The target is the P/Homo B domain of rat proprotein convertase subtilisin/kexin type 5.

Here is its sequence: TVPQQHVCVESTDRQIKTIRPNSAVRSIYKASGCSDNPNHHVNYLEHVVVRITITHPRRGDLAIYLTSPSGTRSQLLANRLFDHSMEGFKNWEFMTIHCWGERAAGDWVLEVYDTPSQLRNFKTPGKLKEWSLVLYGTSVQ

And here is our starting nanobody, numbered sequentially rather than by an antibody scheme: QLQLVESGGGLVQAGGSMRLSCAASRNIANYAVGWHRQAPGKQRELVAKIYRDDTNYADSVKGRFTISRDNTKNTVYLQMNSLKVEDTAVYYCAALSLYEPGPYWGQGTQVTVSS

Backbone model:
Amino acid sequence: TVPQQHVCVESTDRQIKTIRPNSAVRSIYKASGCSDNPNHHVNYLEHVVVRITITHPRRGDLAIYLTSPSGTRSQLLANRLFDHSMEGFKNWEFMTIHCWGERAAGDWVLEVYDTPSQLRNFKTPGKLKEWSLVLYGTSVQ
Amino acid sequence: QLQLVESGGGLVQAGGSMRLSCAASRNIANYAVGWHRQAPGKQRELVAKIYRDDTNYADSVKGRFTISRDNTKNTVYLQMNSLKVEDTAVYYCAALSLYEPGPYWGQGTQVTVSS
Repeated sequence: TVPQQHVCVESTDRQIKTIRPNSAVRSIYKASGCSDNPNHHVNYLEHVVVRITITHPRRGDLAIYLTSPSGTRSQLLANRLFDHSMEGFKNWEFMTIHCWGERAAGDWVLEVYDTPSQLRNFKTPGKLKEWSLVLYGTSVQ
Repeated sequence: QLQLVESGGGLVQAGGSMRLSCAASRNIANYAVGWHRQAPGKQRELVAKIYRDDTNYADSVKGRFTISRDNTKNTVYLQMNSLKVEDTAVYYCAALSLYEPGPYWGQGTQVTVSS
């Protein structure tokens, strides 16, 4: 028999971090996997959605990585030379299945790198404004 | 509908080796594929998984088991070496994609390790 999929929404504290050119920001969130709610408890992952809000003068200069509590690092977004947008990301969803079968609880690490291209007009820093996790999975394996 | 068929199970002496195969009914290059096992009276556990070039293993099998895939044959393998009696279980292949509800499960293959 196949276990029922649960969905666990994990909101982070809003702690705005400045994303400087040629650097990266790192934000950590300790997830429980909604362990106090049996109807939403995710112990074992199937896939993960990260919701991210970033302001930045050139969206294509950003790359984004997520590291699970087990140490699995997923590239959520690669640099894109022709993405010139100044609009950033507004609660934008990124998905990965790299963590399938891993435990959900523990430290999740988001990393945002700013690598300015030759096409960047302004060296104004961006901001990582908030992020959250939506964990999809099961309470048993 | 994706179908997964396991093969290669059977009886083997402790210390021996065995290779399991998981044949998929269509291309699974975009899927994460995992081998799970369930011993009598135990919870099902993930033993090994492969997604693109990344592999992960349960601590109980690290260094003894190797997962691999051949996308030209739509097949994923589990090479099991230095088998122990506690490796006795039904082994299931499962596959997961972001684009479909999942995972898909095979029906399993029995592996019995005798002392």

Every structure we discuss, and every gain, loss or tie in binding, is computed rather than measured.

## Design 1: A94Y, S97V, L98V

A94Y, S97V and L98V, placed in the starting nanobody, shift predicted binding unfavorably. All three sit in CDR3. Originally, the binder's A94 rests against target W100, its S97 grazes target I97, and its L98 lies across target H47, M95, T96 and I97. Afterward there is no reliable pose. Tyrosine may crowd the tryptophan, or valine may fall short of leucine's reach, but we cannot separate the effects. The start remains our working design.

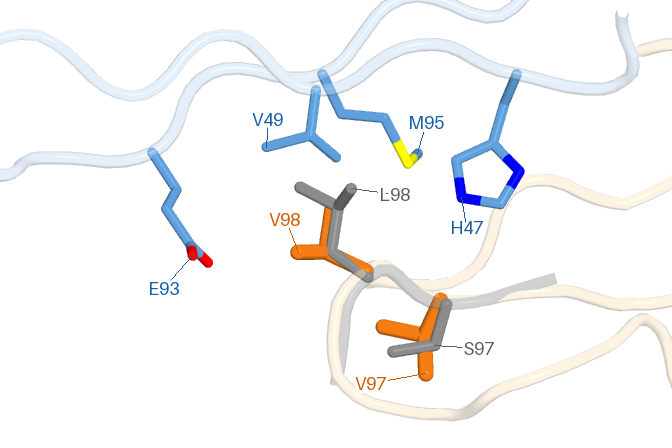
L98V and S97V near target H47, V49, E93 and M95, with the old binder laid onto the new pose, old side chains gray, new ones orange and target residues blue. Here and below, any dashes link polar atoms that lie close in one sampled model; some don't hold up in repeat predictions, and the text doesn't count them.

## Design 2: N30V, K49Y, Y51S

For N30V, K49Y and Y51S, the predicted change in binding is a decrease. Consider what CDR2 gives up. Its K49 hydrogen-bonds to the backbone of target H98 and W100, leans on that tryptophan and forms a salt bridge with target E102. Its Y51 covers target I97 and H98. Binder N30, in CDR1, has no lasting contact. The new pose is uncertain, but losing lysine's charge and the ring at 51 is a plausible cause.

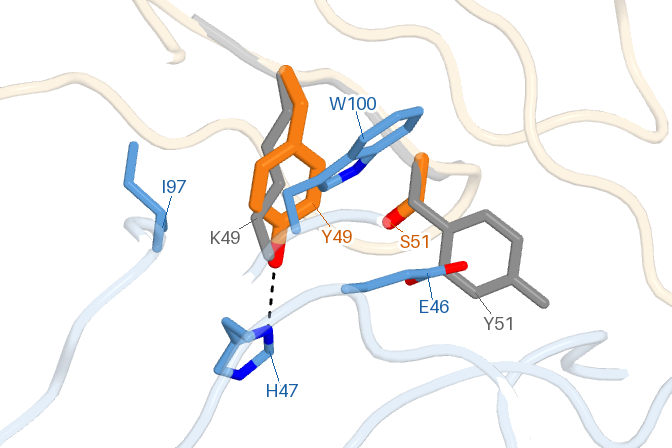
K49Y and Y51S near target E46, H47, I97 and W100, with the old binder overlaid on the new pose.

## Design 3: N30Y, Y51T, L96M

With N30Y, Y51T and L96M, the binder is expected to grip the target worse. Again we remove the ring at 51, and we put a flexible methionine where the binder's L96 meets target E46, I97 and W100. Either could loosen the fit, though without a dependable pose we cannot say which.

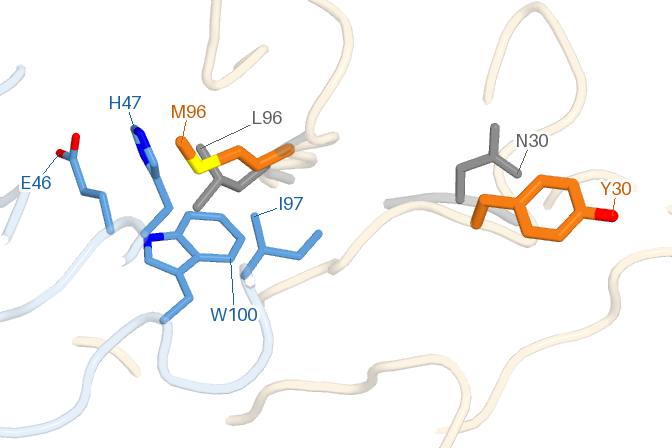
L96M and N30Y, shown with target E46, H47, I97 and W100.

## Design 4: A29I

Following A29I, the modelled complex shows essentially unchanged binding. Neither side chain at this CDR1 position holds a contact with the target, which probably explains the indifference. Elsewhere, binder W105 loses touch with target V2 at no evident cost. We stay with the starting sequence.

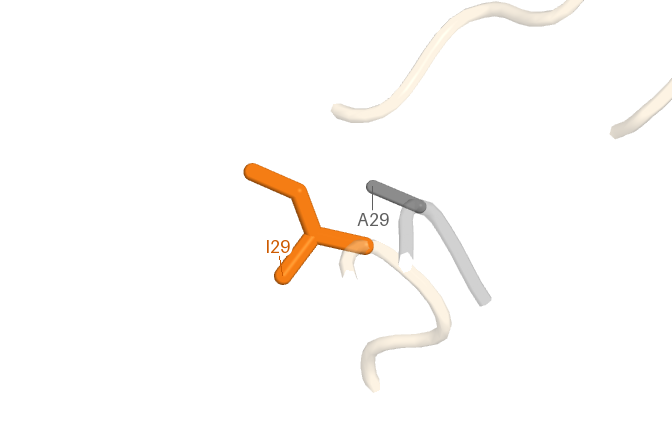
A29I, with no target residue near enough to draw.

## Design 5: N30D, A32L, D54E

Putting N30D, A32L and D54E into the working design moves predicted binding unfavorably. In CDR1, the small A32 sits against target I97 and W100, while in CDR2, D54 hydrogen-bonds to target H98. Both side chains grow, which could upset a close fit, and position 30 gains a charge. No trustworthy pose emerges to tell these apart.

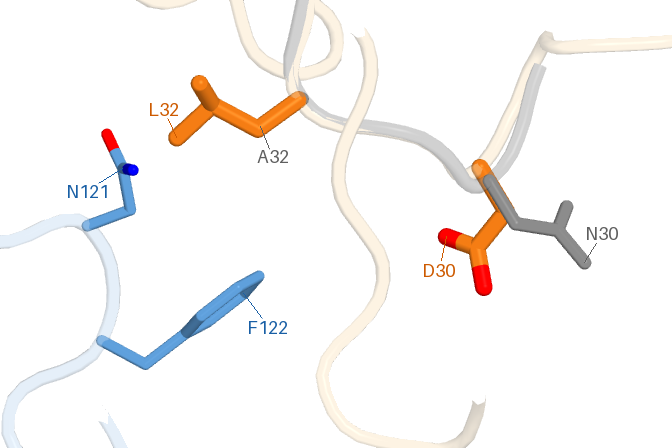
A32L and N30D with target N121 and F122, the old binder overlaid on the new pose.

## Design 6: P103Y

For P103Y alone, the computed effect is a decrease in binding. This CDR3 proline lies against target W100, and with tyrosine the binder no longer docks convincingly. The large ring may not fit, or the loop may miss proline's rigidity. We leave it behind.

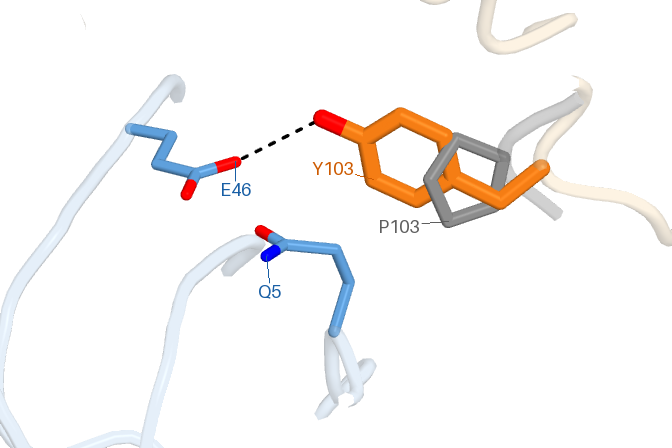
P103Y near target Q5 and E46, with the old binder superimposed on the new pose.

## Design 7: A32I, D54E, S97T

With A32I, D54E and S97T, the predicted grip is worse. Threonine is a modest change to a serine that only brushes target I97. The other replacements again add bulk beside target I97 and W100 and lengthen the acid that reaches target H98. They are the natural suspects, although the pose is too uncertain to confirm it.

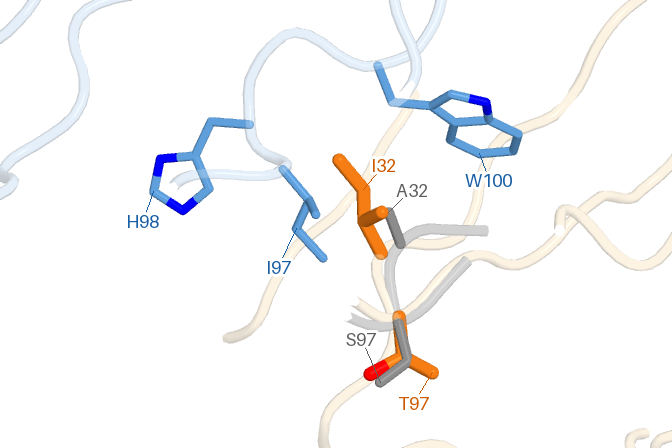
A32I and S97T, shown with target I97, H98 and W100.

## Design 8: P101L

Following P101L, the complex shows greatly improved predicted binding. The CDR3 proline has no steady partner, whereas leucine settles against target Q5 and Y136. Its neighbors engage too: binder S97 and E100 gain backbone hydrogen bonds with target H47, and binder L96 now touches that histidine.

Proline restricts the backbone, so replacing it probably lets CDR3 lie against the target strand carrying H47, while leucine adds hydrophobic surface. This becomes the working design.

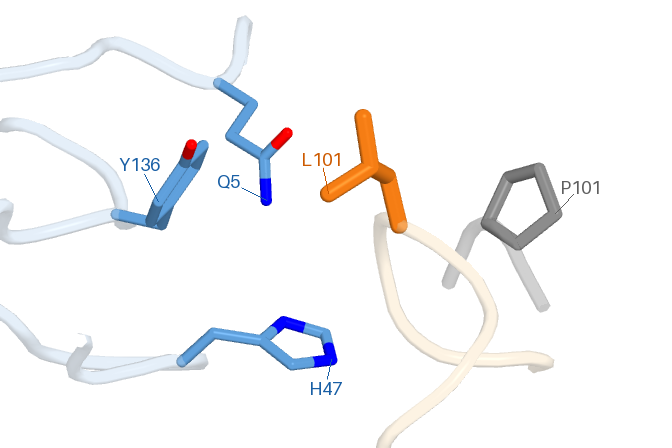
P101L beside target Q5, H47 and Y136.

## Design 9: A32Q, S97T

A32Q and S97T, placed in the new working design, shift predicted binding sharply downward. Binder S97 now has a backbone hydrogen bond with target H47, which threonine could in principle keep. Glutamine, however, brings a long polar side chain to the hydrophobic spot by target I97 and W100. That seems the likelier problem, but we have no reliable pose to check.

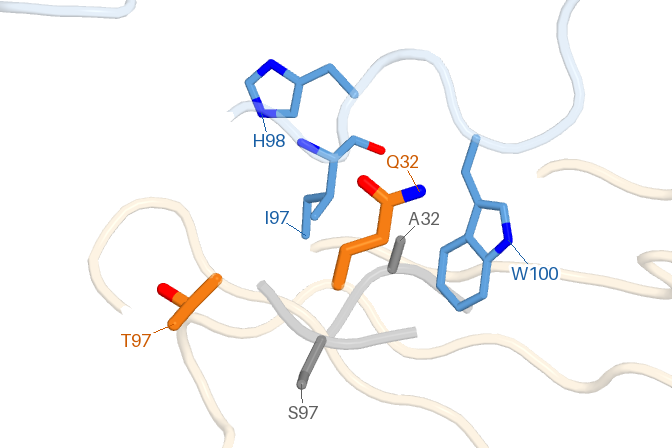
A32Q and S97T near target I97, H98 and W100.

## Design 10: D54E, S97T

For D54E with S97T, the predicted change is a large decrease in binding. In the working design, binder D54 only skims target H98, and the bond between binder S97 and target H47 involves the backbone. Both replacements are conservative, yet the pose becomes uncertain. The contacts do not explain this, and we keep the working design.

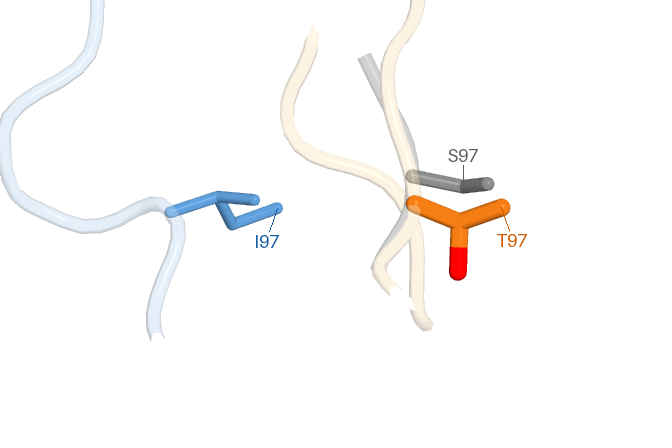
S97T beside target I97.

## Design 11: S97T, P103T

With S97T and P103T, the binder is predicted to grip the target better. Its T97 keeps the backbone hydrogen bond with target H47. At 103, proline simply rests on target E46 and W100, whereas threonine hydrogen-bonds to E46, and a hydroxyl is a good partner for a carboxylate. Framework R44 also bonds to the backbone of target T1, and binder L101 reaches target H47.

The new bond at 103 is an attractive explanation, though neither replacement is tested alone. We carry both forward.

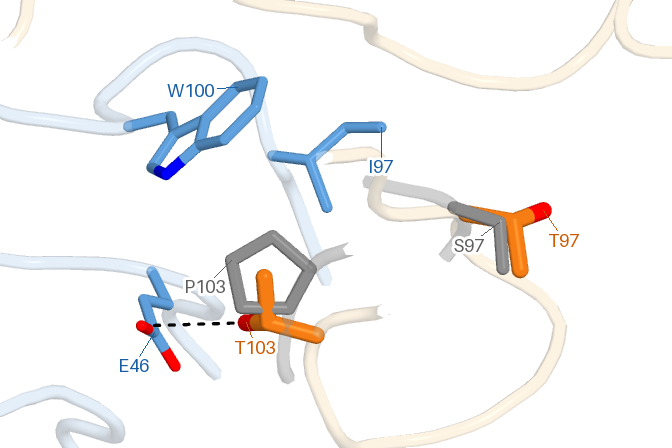
P103T and S97T with target E46, I97 and W100.

## Design 12: L96R, T97S, G102N

Following L96R, T97S and G102N, the modelled complex shows severely impaired binding. The arginine looks appealing, with a salt bridge to target E46 and hydrogen bonds to that residue's backbone and to target H47. But it gives up leucine's contact with target W100, and binder N102 finds no steady partner.

Meanwhile, binder positions 97 and 100 lose their backbone bonds with target H47, binder L101 leaves target Y136, and binder T103 releases target E46. The new contacts, including some outside CDR3, apparently cannot pay for unseating the loop. We keep none of this.

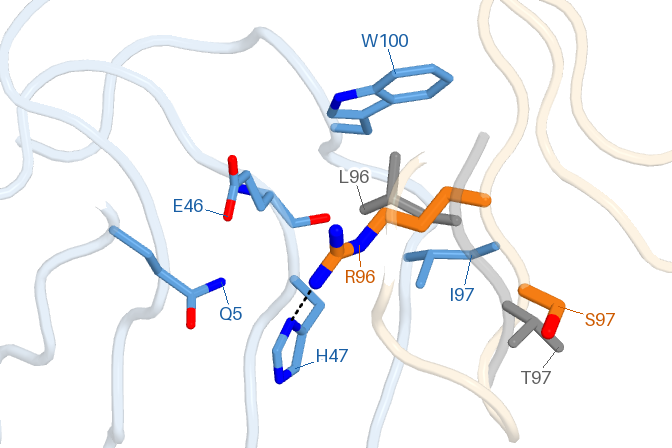
L96R and T97S among target Q5, E46, H47, I97 and W100.

## Design 13: T97F, E100L, G102S

T97F, E100L and G102S, placed in the working design, leave predicted binding about where it was. Despite very different side chains, binder positions 97 and 100 keep their backbone hydrogen bonds with target H47, suggesting that main-chain placement is what counts here. Binder S102 hardly meets the target. Binder L98 and L101 add backbone bonds with target H47 and Q5 respectively, while L98 slips off target I97. The working design stands.

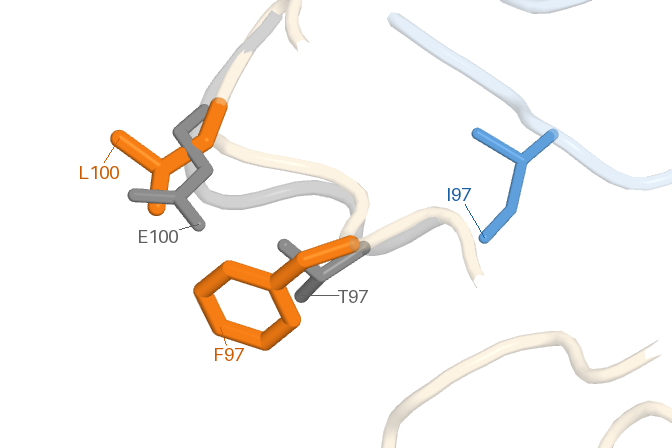
T97F and E100L, shown with target I97.

## Design 14: A32L

For A32L alone, the computed change is a steep decrease in binding. Alanine's methyl group fits against target I97 and W100, and with leucine no convincing pose remains. Now we have position 32 in isolation. Since leucine is also hydrophobic, size is the likely trouble, consistent with the earlier losses involving leucine, isoleucine and glutamine here. Alanine stays.

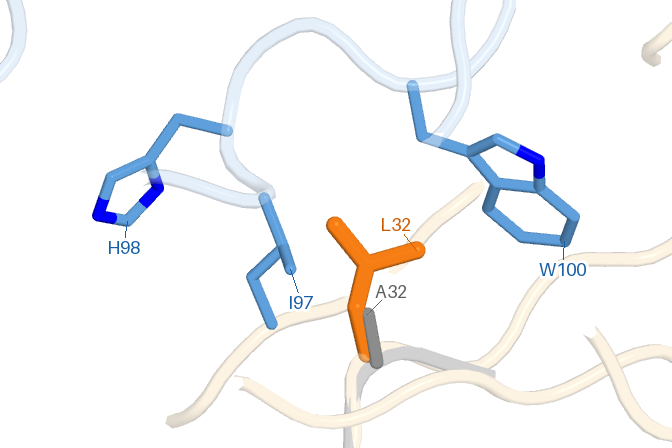
A32L beside target I97, H98 and W100.

## Design 15: D53G, L96A

With D53G and L96A, the expected grip is about the same. Position 53, in CDR2, has no lasting contact either way. Trimming binder L96 gives up target E46, H47 and I97 but keeps W100. Elsewhere, framework H36 and L46 gain contacts with target Q141 and G101 respectively, and binder K49 regains its salt bridge with target E102. These may offset the loss. We do not adopt the pair here.

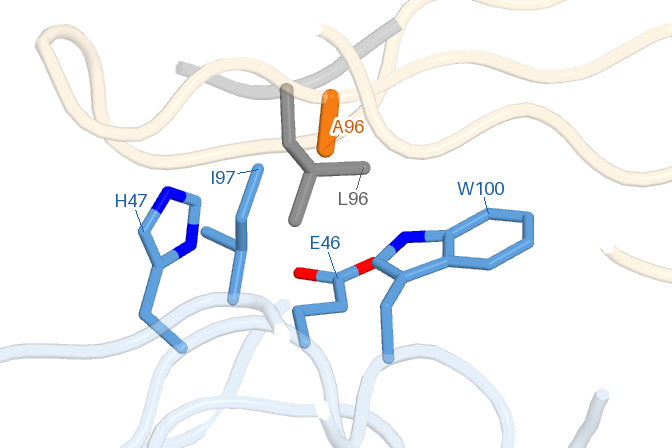
L96A with target E46, H47, I97 and W100.

## Design 16: R52D, D53G, L96A

Following R52D, D53G and L96A, the complex shows improved predicted binding. Only R52D distinguishes this from the previous design, so it earns the credit in this setting. The CDR2 arginine has no steady contact, while aspartate nestles against target H98. A short acid plausibly suits a histidine neighbor better than a long positive side chain does.

Binder A96 again touches only target W100, the gains at binder L46 and K49 recur, and binder T103 adds a hydrogen bond to target W100. All three replacements enter the working design.

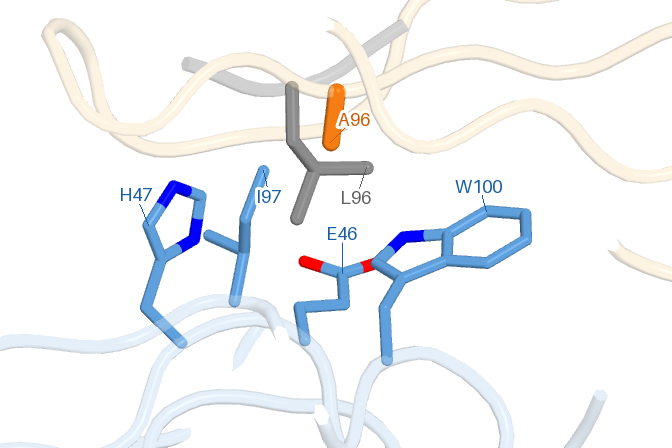
L96A in this design, near target E46, H47, I97 and W100.

## Design 17: A96L, L101P

A96L and L101P, put back into the working design, shift predicted binding strongly for the worse. Binder L96 recovers target E46, H47 and I97. Binder P101 still touches target Y136 but loses H47. Farther away, binder L46 parts from target G101 and Q141, and binder K49 stops leaning on target W100. Leucine at 96 is well tolerated in earlier designs, and P101L alone brings a large predicted gain, so the returning proline is the probable cause.

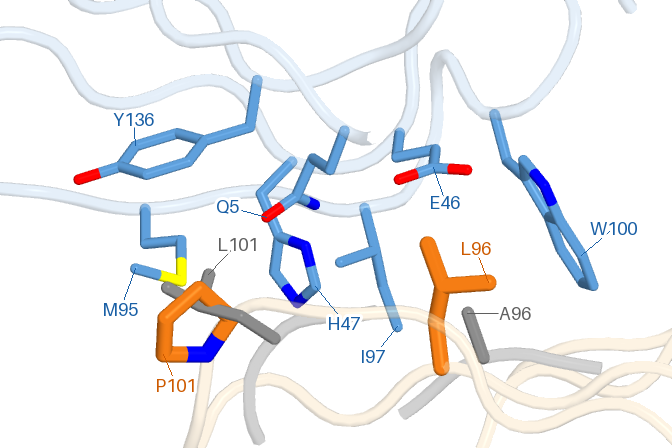
A96L and L101P among target Q5, E46, H47, M95, I97, W100 and Y136.

## What the target asks of a binder

Design 16 is the best overall, predicted to bind far better than the start, and its modelled interface is confident. It carries R52D, D53G, L96A, S97T, P101L and P103T.

Here is its sequence: QLQLVESGGGLVQAGGSMRLSCAASRNIANYAVGWHRQAPGKQRELVAKIYDGDTNYADSVKGRFTISRDNTKNTVYLQMNSLKVEDTAVYYCAAATLYELGTYWGQGTQVTVSS

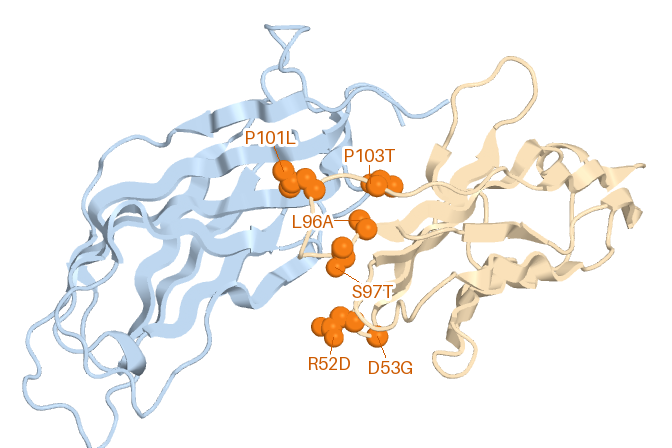
The whole final complex, with the target pale blue, the binder pale orange and side chains that differ from the start as orange spheres.

The predictions favor a binder that holds two neighboring features. The first is the target loop from I97 to E102. Its W100 is surrounded by the binder's small A32, A94 and A96, together with H36, K49 and T103. That lysine also bonds to the loop's backbone and pairs with target E102. An aromatic ring at binder 51 and a short acid at 52 meet target H98. The case for binder K49, Y51 and A94 rests on contacts and on combined replacements only.

The second is the target's strand surface at E46, H47 and Y136. Here the predictions favor a hydrophobic leucine at binder 101, a small hydrogen-bonding side chain at 103, and a CDR3 that makes backbone bonds from 97 and 100, where the side chains can vary. Alongside, binder L98 covers target M95 and T96.

They argue against proline at binder 101, extra bulk at 32 and tyrosine at 103. Less directly, they discourage glutamate at 54 and arginine at 96, both seen only in combinations with weaker predicted binding. Above all, they favor leaving room for target W100 while keeping CDR3 seated against target H47.